# Side-chain swaps in a minibinder against an HTH hxlR-type protein

The target was an HTH hxlR-type domain-containing protein from Bacteroidota.

Target sequence: MDVTVVDPQAASVAAAIQNILTVSKRGPRLCPVRDVLDRVGDKWSLLAILHLGSAEAVRFNELRKQIDGISQRMLTVTLRSLEADGLVTRTAYAEVPPRVEYRLTALGQSLLGAVIALGNWATAHAPAIAQARQAFAG

Starting binder sequence: SREERRKKLINLLVDLYDDFMASDDDEEKEEPKKKMEELYAYAIKEGDEKLAKIVKAYLEQIEEDQ

In silico complex, binder last:
């Protein structure tokens, strides 16, 4: 039974990869996977999702301070993009001084799990990456 | 209702403020600033003192951030 010798885990990984790649080849209007992957390839979006996931709601200036190196313009553009994709919602309060808060939607919360998994991988393997990077430079 | 209208206008105000802050140069900033000023004038004309104070606070913010 040569067919039963196939590693089920390898076949499962191959099937998952092929499914993702097949869905991503669909036309622009039918390729939501590509749009989501564009977000996770953007560090500002990933960091915004992580910081928003650490609290129920975050004020704009607090989020800007938490994300090291982000400009006000880039955070505005980033949050606008996430809001357009339904991942973040904005609440503007009728107050003086101005108060605008951001939070993850239910959809954004489900994406947070994948972002956390990627972050955990990076944390666990940072020493190995640093070692490889040093060896390459040498 | 007036309260519903105010909520819509506050969201428009924040959109305009974001347009201002997302702009790369002074020319792009002029139109959203002008529209915010028009919104202030509208709030005064309608006697909506709460909306007027909020719009004024946002206009003051763009001066401080510049």
């Amino acid at each position: 039974m040569d067919v039963t010798v196939v590693d089920p885990q390898a076949a499962s990984v191959a099937a998952a990869i092929q499914n993702i790649l097949t869905v991503s080849k669909r036309g622009p209007r039918l390729c939501p996977v590509r749009d989501v992957l564009d977000r996770v390839g953007d560090k500002w979006s990933l960091l915004a999702i992580l910081h928003l996931g650490s609290a129920e709601a975050v004020r704009f200036n607090e989020l800007r301070k938490q994300i090291d190196g982000i400009s006000q313009r880039m955070l505005t553009v980033t949050l606008r993009s996430l809001e357009a994709d339904g991942l973040v919602t904005r609440t503007a309060y009728a107050e003086v001084p101005p108060r605008v808060e951001y939070r993850l939607t239910a959809l954004g919360q489900s994406l947070l799990g994948a972002v956390i998994a990627l972050g955990n991988w990076a944390t666990a393997h940072a020493p190995a990456i640093a070692q490889a990077r040093q060896a390459f430079a040498g | 209702s007036r309260e519903e209208r105010r909520k819509k206008l506050i969201n428009l105000l924040v959109d305009l403020y974001d347009d201002f802050m997302a702009s790369d140069d002074d020319e792009e900033k002029e139109e959203p600033k002008k529209k915010m000023e028009e919104l202030y004038a509208y709030a005064i004309k309608e006697g909506d003192e709460k909306l007027a104070k909020i719009v004024k606070a946002y206009l003051e913010q763009i001066e401080e951030d510049q």

All structures and outcomes described here were computed, and none was verified by measurement.

## Binder helix 1 beside target R90

The first trial swapped N to T at position 11, and the predicted change in binding was a large decrease. Binder N11 had formed a hydrogen bond with target R90, whereas the variant could not be placed reliably on the target. The shorter, branched threonine may have been unable to reach that partner. The starting design remained the template, the best design so far and the basis for the next swap.

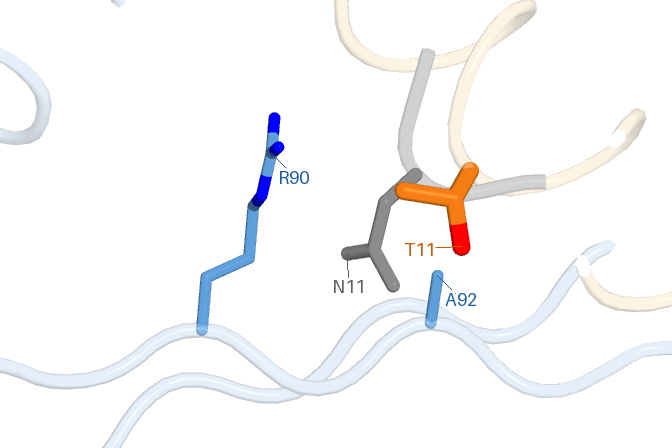
N to T at position 11 near target R90 and A92, with the old side chain gray, the new one orange and target residues blue. Each close-up shows one of several predicted models, with close polar atoms joined by dashes; the text counts only contacts that most of the models share.

With D to Q at position 15, the modelled interface became much weaker. Binder D15 had made a salt bridge with target R90 and a backbone hydrogen bond with target R80. No dependable complex emerged with glutamine, perhaps because a neutral amide cannot replace a negative charge beside two arginines.

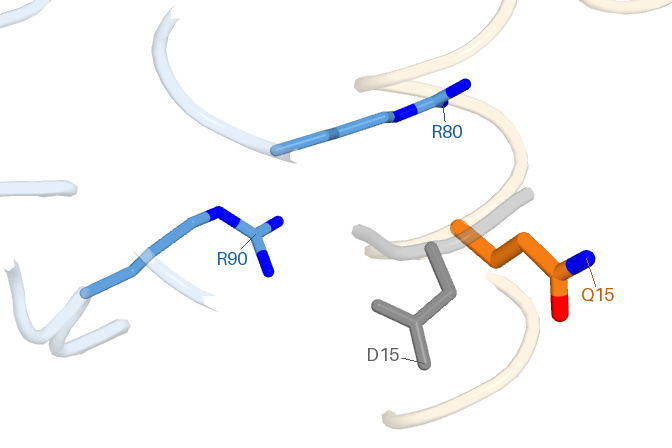
D to Q at position 15, with target R80 and R90.

The prediction placed V to P at position 14 far below the template. Binder V14 had rested against target R90 and V100, and the variant's binding position was uncertain. Proline lacks the backbone amide hydrogen that helps hold a helix together, so it probably distorted helix 1.

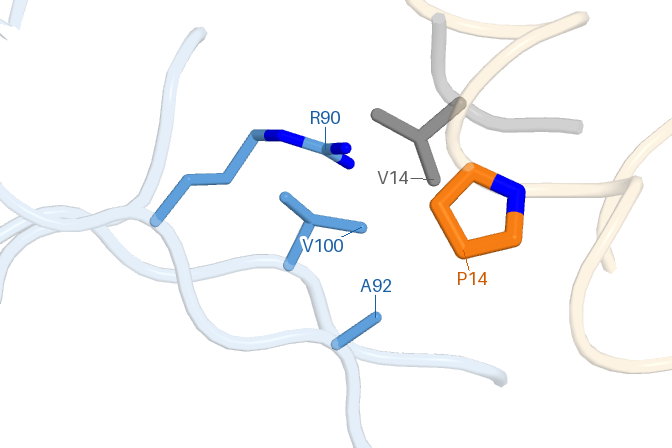
V to P at position 14, with target R90, A92 and V100.

## Nonpolar contacts on binder helices 1 and 3

Relative to the template, Y to F at position 58 was predicted to disfavor complex formation strongly. Binder Y58, in helix 3, had lain against target P98, and removing its hydroxyl left no trustworthy arrangement of the complex. That contact did not explain the loss, since phenylalanine retains the ring.

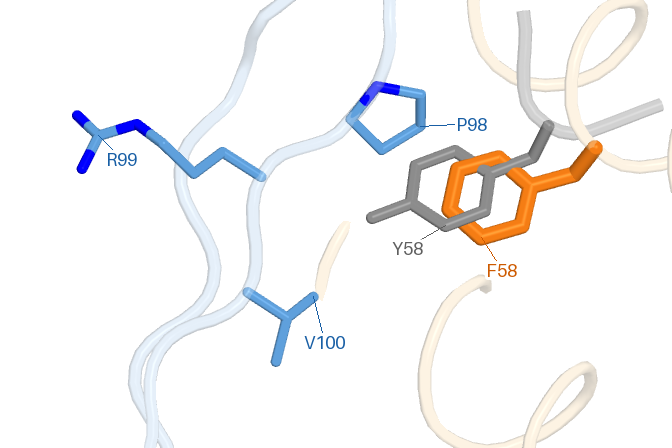
Y to F at position 58, with target P98, R99 and V100.

For A to I at position 22, predicted affinity improved over the template. Binder A22, in helix 1, had only grazed target R73, T76 and V77. Isoleucine packed against the latter two and made a backbone hydrogen bond with target R73, suggesting that it filled space alanine had left open. The swap was carried forward.

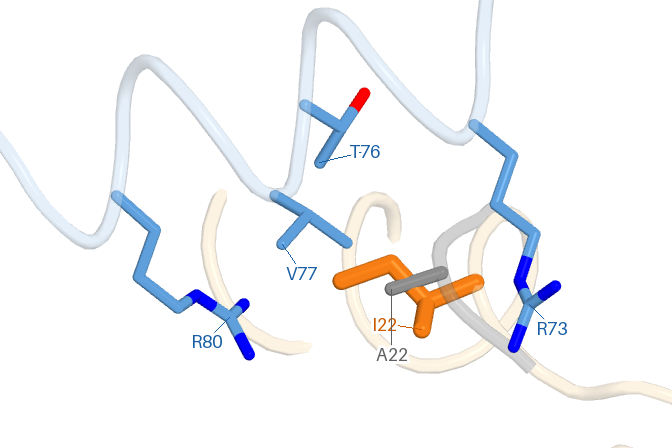
A to I at position 22, with target R73, T76, V77 and R80.

Swapping I to V at position 54 raised predicted affinity. Binder I54, in helix 3, had contacted target A94, while valine touched both A94 and E95 of that target loop. The smaller branched side chain may have let the loop sit closer. V54 joined the template.

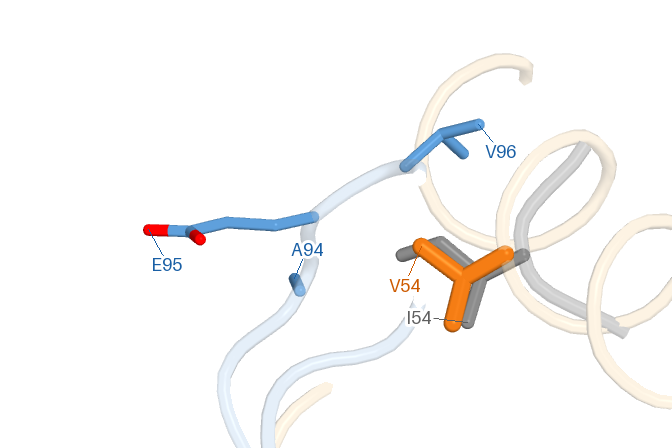
I to V at position 54, with target A94, E95 and V96.

The computed change in binding for V to A at position 14 was negligible. Valine's packing against target R90 and V100 gave way to glancing contact with target R90 and A92. That packing thus seemed dispensable, consistent with proline having acted through the backbone. The template kept V14.

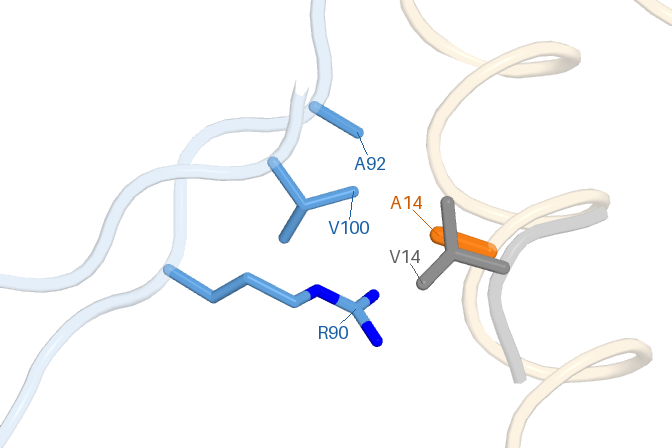
V to A at position 14, with target R90, A92 and V100.

With M to I at position 21, the modelled interface became stronger. In the template, M21 of helix 1 had only brushed target Q72, whereas isoleucine settled against target Q72 and R73. Its compact, less flexible side chain may have fitted their aliphatic portions better. This swap was also adopted.

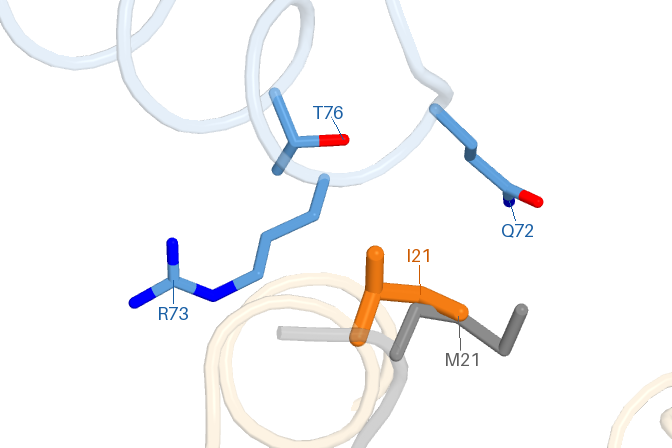
M to I at position 21, with target Q72, R73 and T76.

## The target's helical arginines and its P98 loop

The prediction put D to W at position 19 about level with the template, which kept D19. This helix 1 residue had formed a salt bridge with target R80, and tryptophan found no lasting contact. Neighbors apparently compensated: binder D15 exchanged its backbone hydrogen bond to that arginine for a salt bridge, and binder D18 gained both packing and a salt bridge with it.

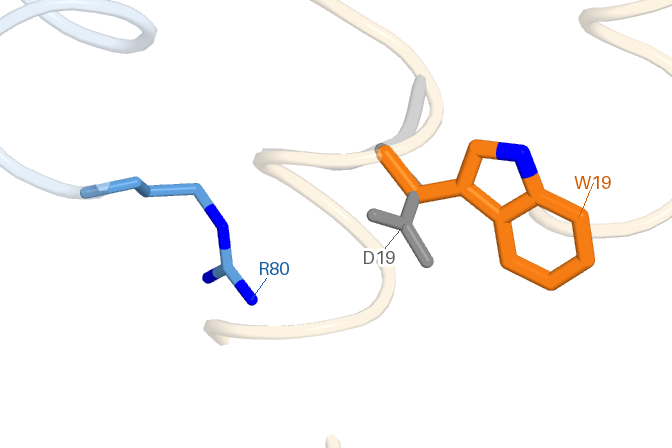
D to W at position 19, with target R80.

Swapping Q to L at position 61 was predicted to leave complex formation essentially unaffected. Both side chains reached from helix 3 to target P98, so a more hydrophobic surface seemed to add little. The swap was not kept.

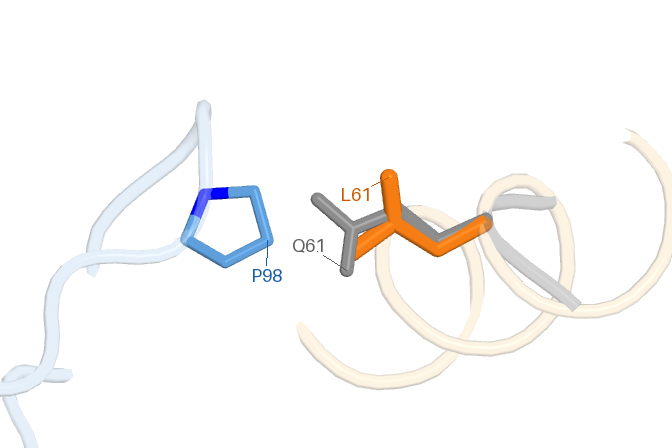
Q to L at position 61, with target P98.

For I to R at position 22, predicted affinity fell far below the template's. Binder I22 had packed against target T76, V77 and R80 and held a backbone hydrogen bond with target R73. The variant had no reliable docked position, plausibly because a long, positive side chain lost the nonpolar fit and was repelled by those arginines.

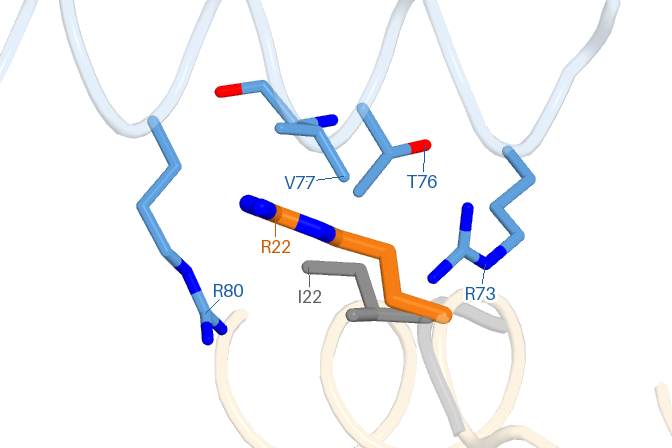
I to R at position 22, overlaid on the template's pose, with target R73, T76, V77 and R80.

Swapping Q to M at position 61 kept predicted affinity about the same. Methionine lay against target P98 just as glutamine and leucine had, suggesting that this contact was indifferent to polarity. Q61 stayed in the template.

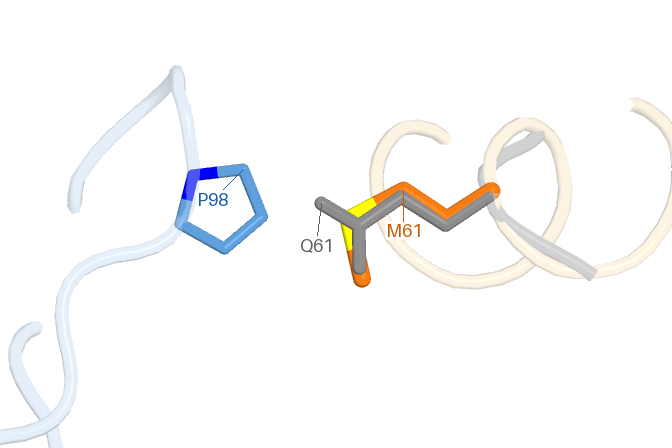
Q to M at position 61, with target P98.

No appreciable change in binding was computed for D to S at position 24. Binder D24, in a loop, had formed a salt bridge with target R73, while serine made no persistent contact. The bridge may have contributed little, as is common for ion pairs exposed to water. The template retained D24.

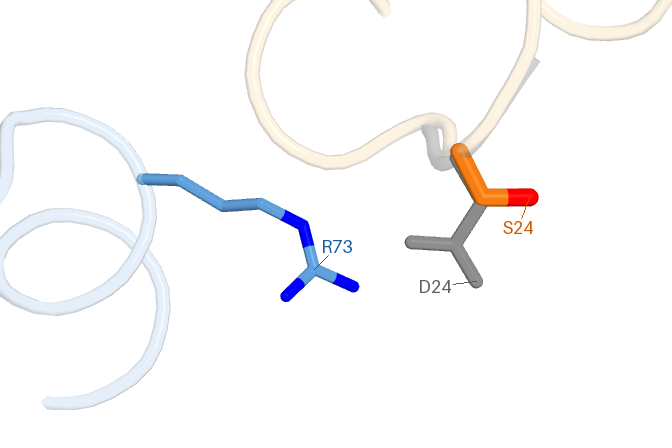
D to S at position 24, with target R73.

With I to K at position 22, the modelled interface became much weaker. Where isoleucine had engaged target R73, T76, V77 and R80, lysine yielded no credible binding arrangement. As with arginine, a long, positively charged side chain appeared ill suited to a patch flanked by positive charges.

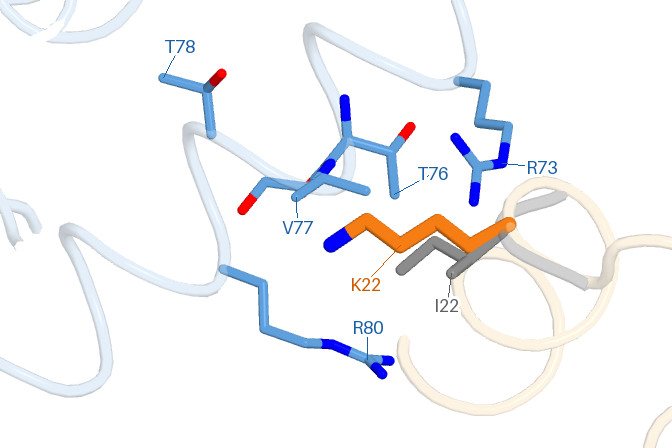
I to K at position 22, overlaid on the template's pose, with target R73, T76, V77, T78 and R80.

## Binder position 18 near target R80 and R90

The prediction ranked D to R at position 18 below the template. Binder D18, in helix 1, had touched target T76 and formed a salt bridge with target R90. Arginine contacted target T76 and R80 and paired with target E83, but brought its positive charge close to target R80 and R90. Binder D15 also lost its backbone hydrogen bond to target R80. Repulsion and the lost bonds probably outweighed the new pairing.

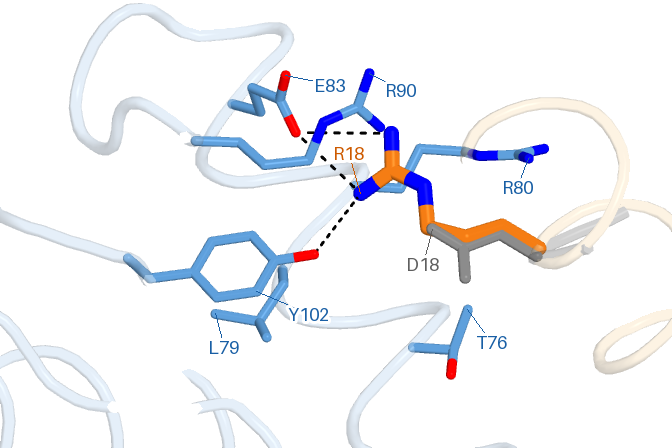
D to R at position 18, with target T76, L79, R80, E83, R90 and Y102.

Relative to the template, D to E at position 18 was predicted to have little effect on complex formation. Glutamate preserved the contacts with target T76 and R90, adding a salt bridge to target R80 and a hydrogen bond to target Y102. The extra bonds brought no evident gain, so charge seemed to matter more than reach. The template kept D18.

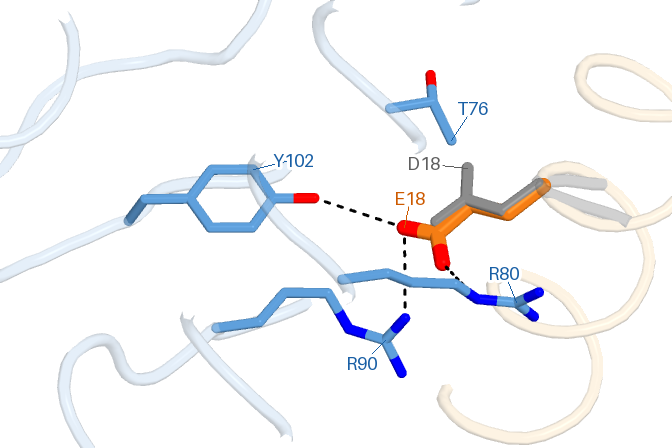
D to E at position 18, with target T76, R80, R90 and Y102.

## Binder helix 3 against the target's A94 loop

For V to W at position 54, predicted affinity diminished versus the template. Valine had rested against target A94 and E95. Tryptophan contacted target A94 and P98 and formed a hydrogen bond with the backbone of target E95, while binder I10 gained contact with target P98. However, binder K50 lost target A94, and binder A57 traded target V96 and P98 for P97. The bulky ring probably shifted the loop against helix 3, and the swap was dropped.

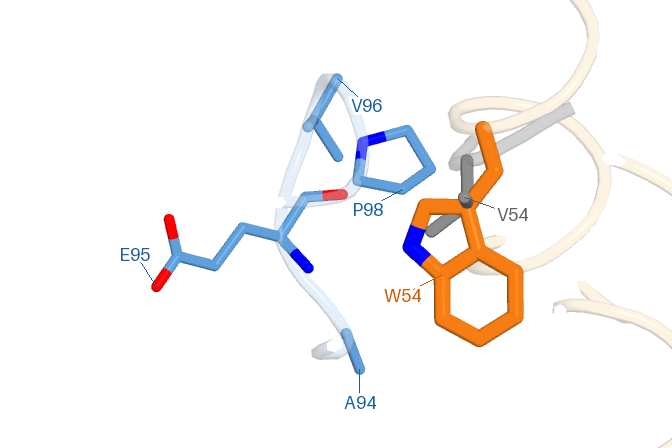
V to W at position 54, with target A94, E95, V96 and P98.

## The whole interface

The best design combined A to I at position 22, I to V at position 54 and M to I at position 21. It was predicted to bind far better than the starting design, and its interface was modelled with confidence.

Final binder sequence: SREERRKKLINLLVDLYDDFIISDDDEEKEEPKKKMEELYAYAIKEGDEKLAKVVKAYLEQIEEDQ

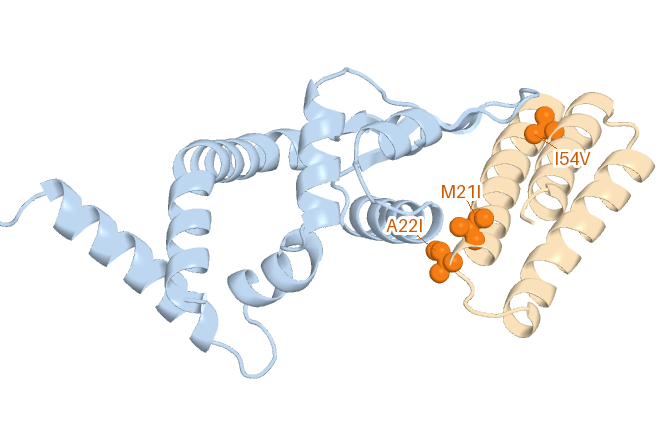
The final complex, with the target pale blue, the binder pale orange and side chains that differ from the start as orange spheres.

On binder helix 1, the predictions favored polar and acidic partners for target R80 and R90: asparagine at 11, aspartate at 15 and either acid at 18. Further along, they favored isoleucine at 21 and 22, against the target's helical surface from Q72 to R80. On binder helix 3, facing the target loop from A94 to P98, they favored a small branched residue, valine, at 54 and tyrosine at 58. Binder positions 19, 24 and 61 tolerated the swaps tried, and position 14 accepted alanine.

The predictions argued against positive charge at binder positions 18 and 22, proline at 14 and a bulky ring at 54. Even seemingly mild swaps, to threonine at 11, glutamine at 15 or phenylalanine at 58, carried a large predicted cost.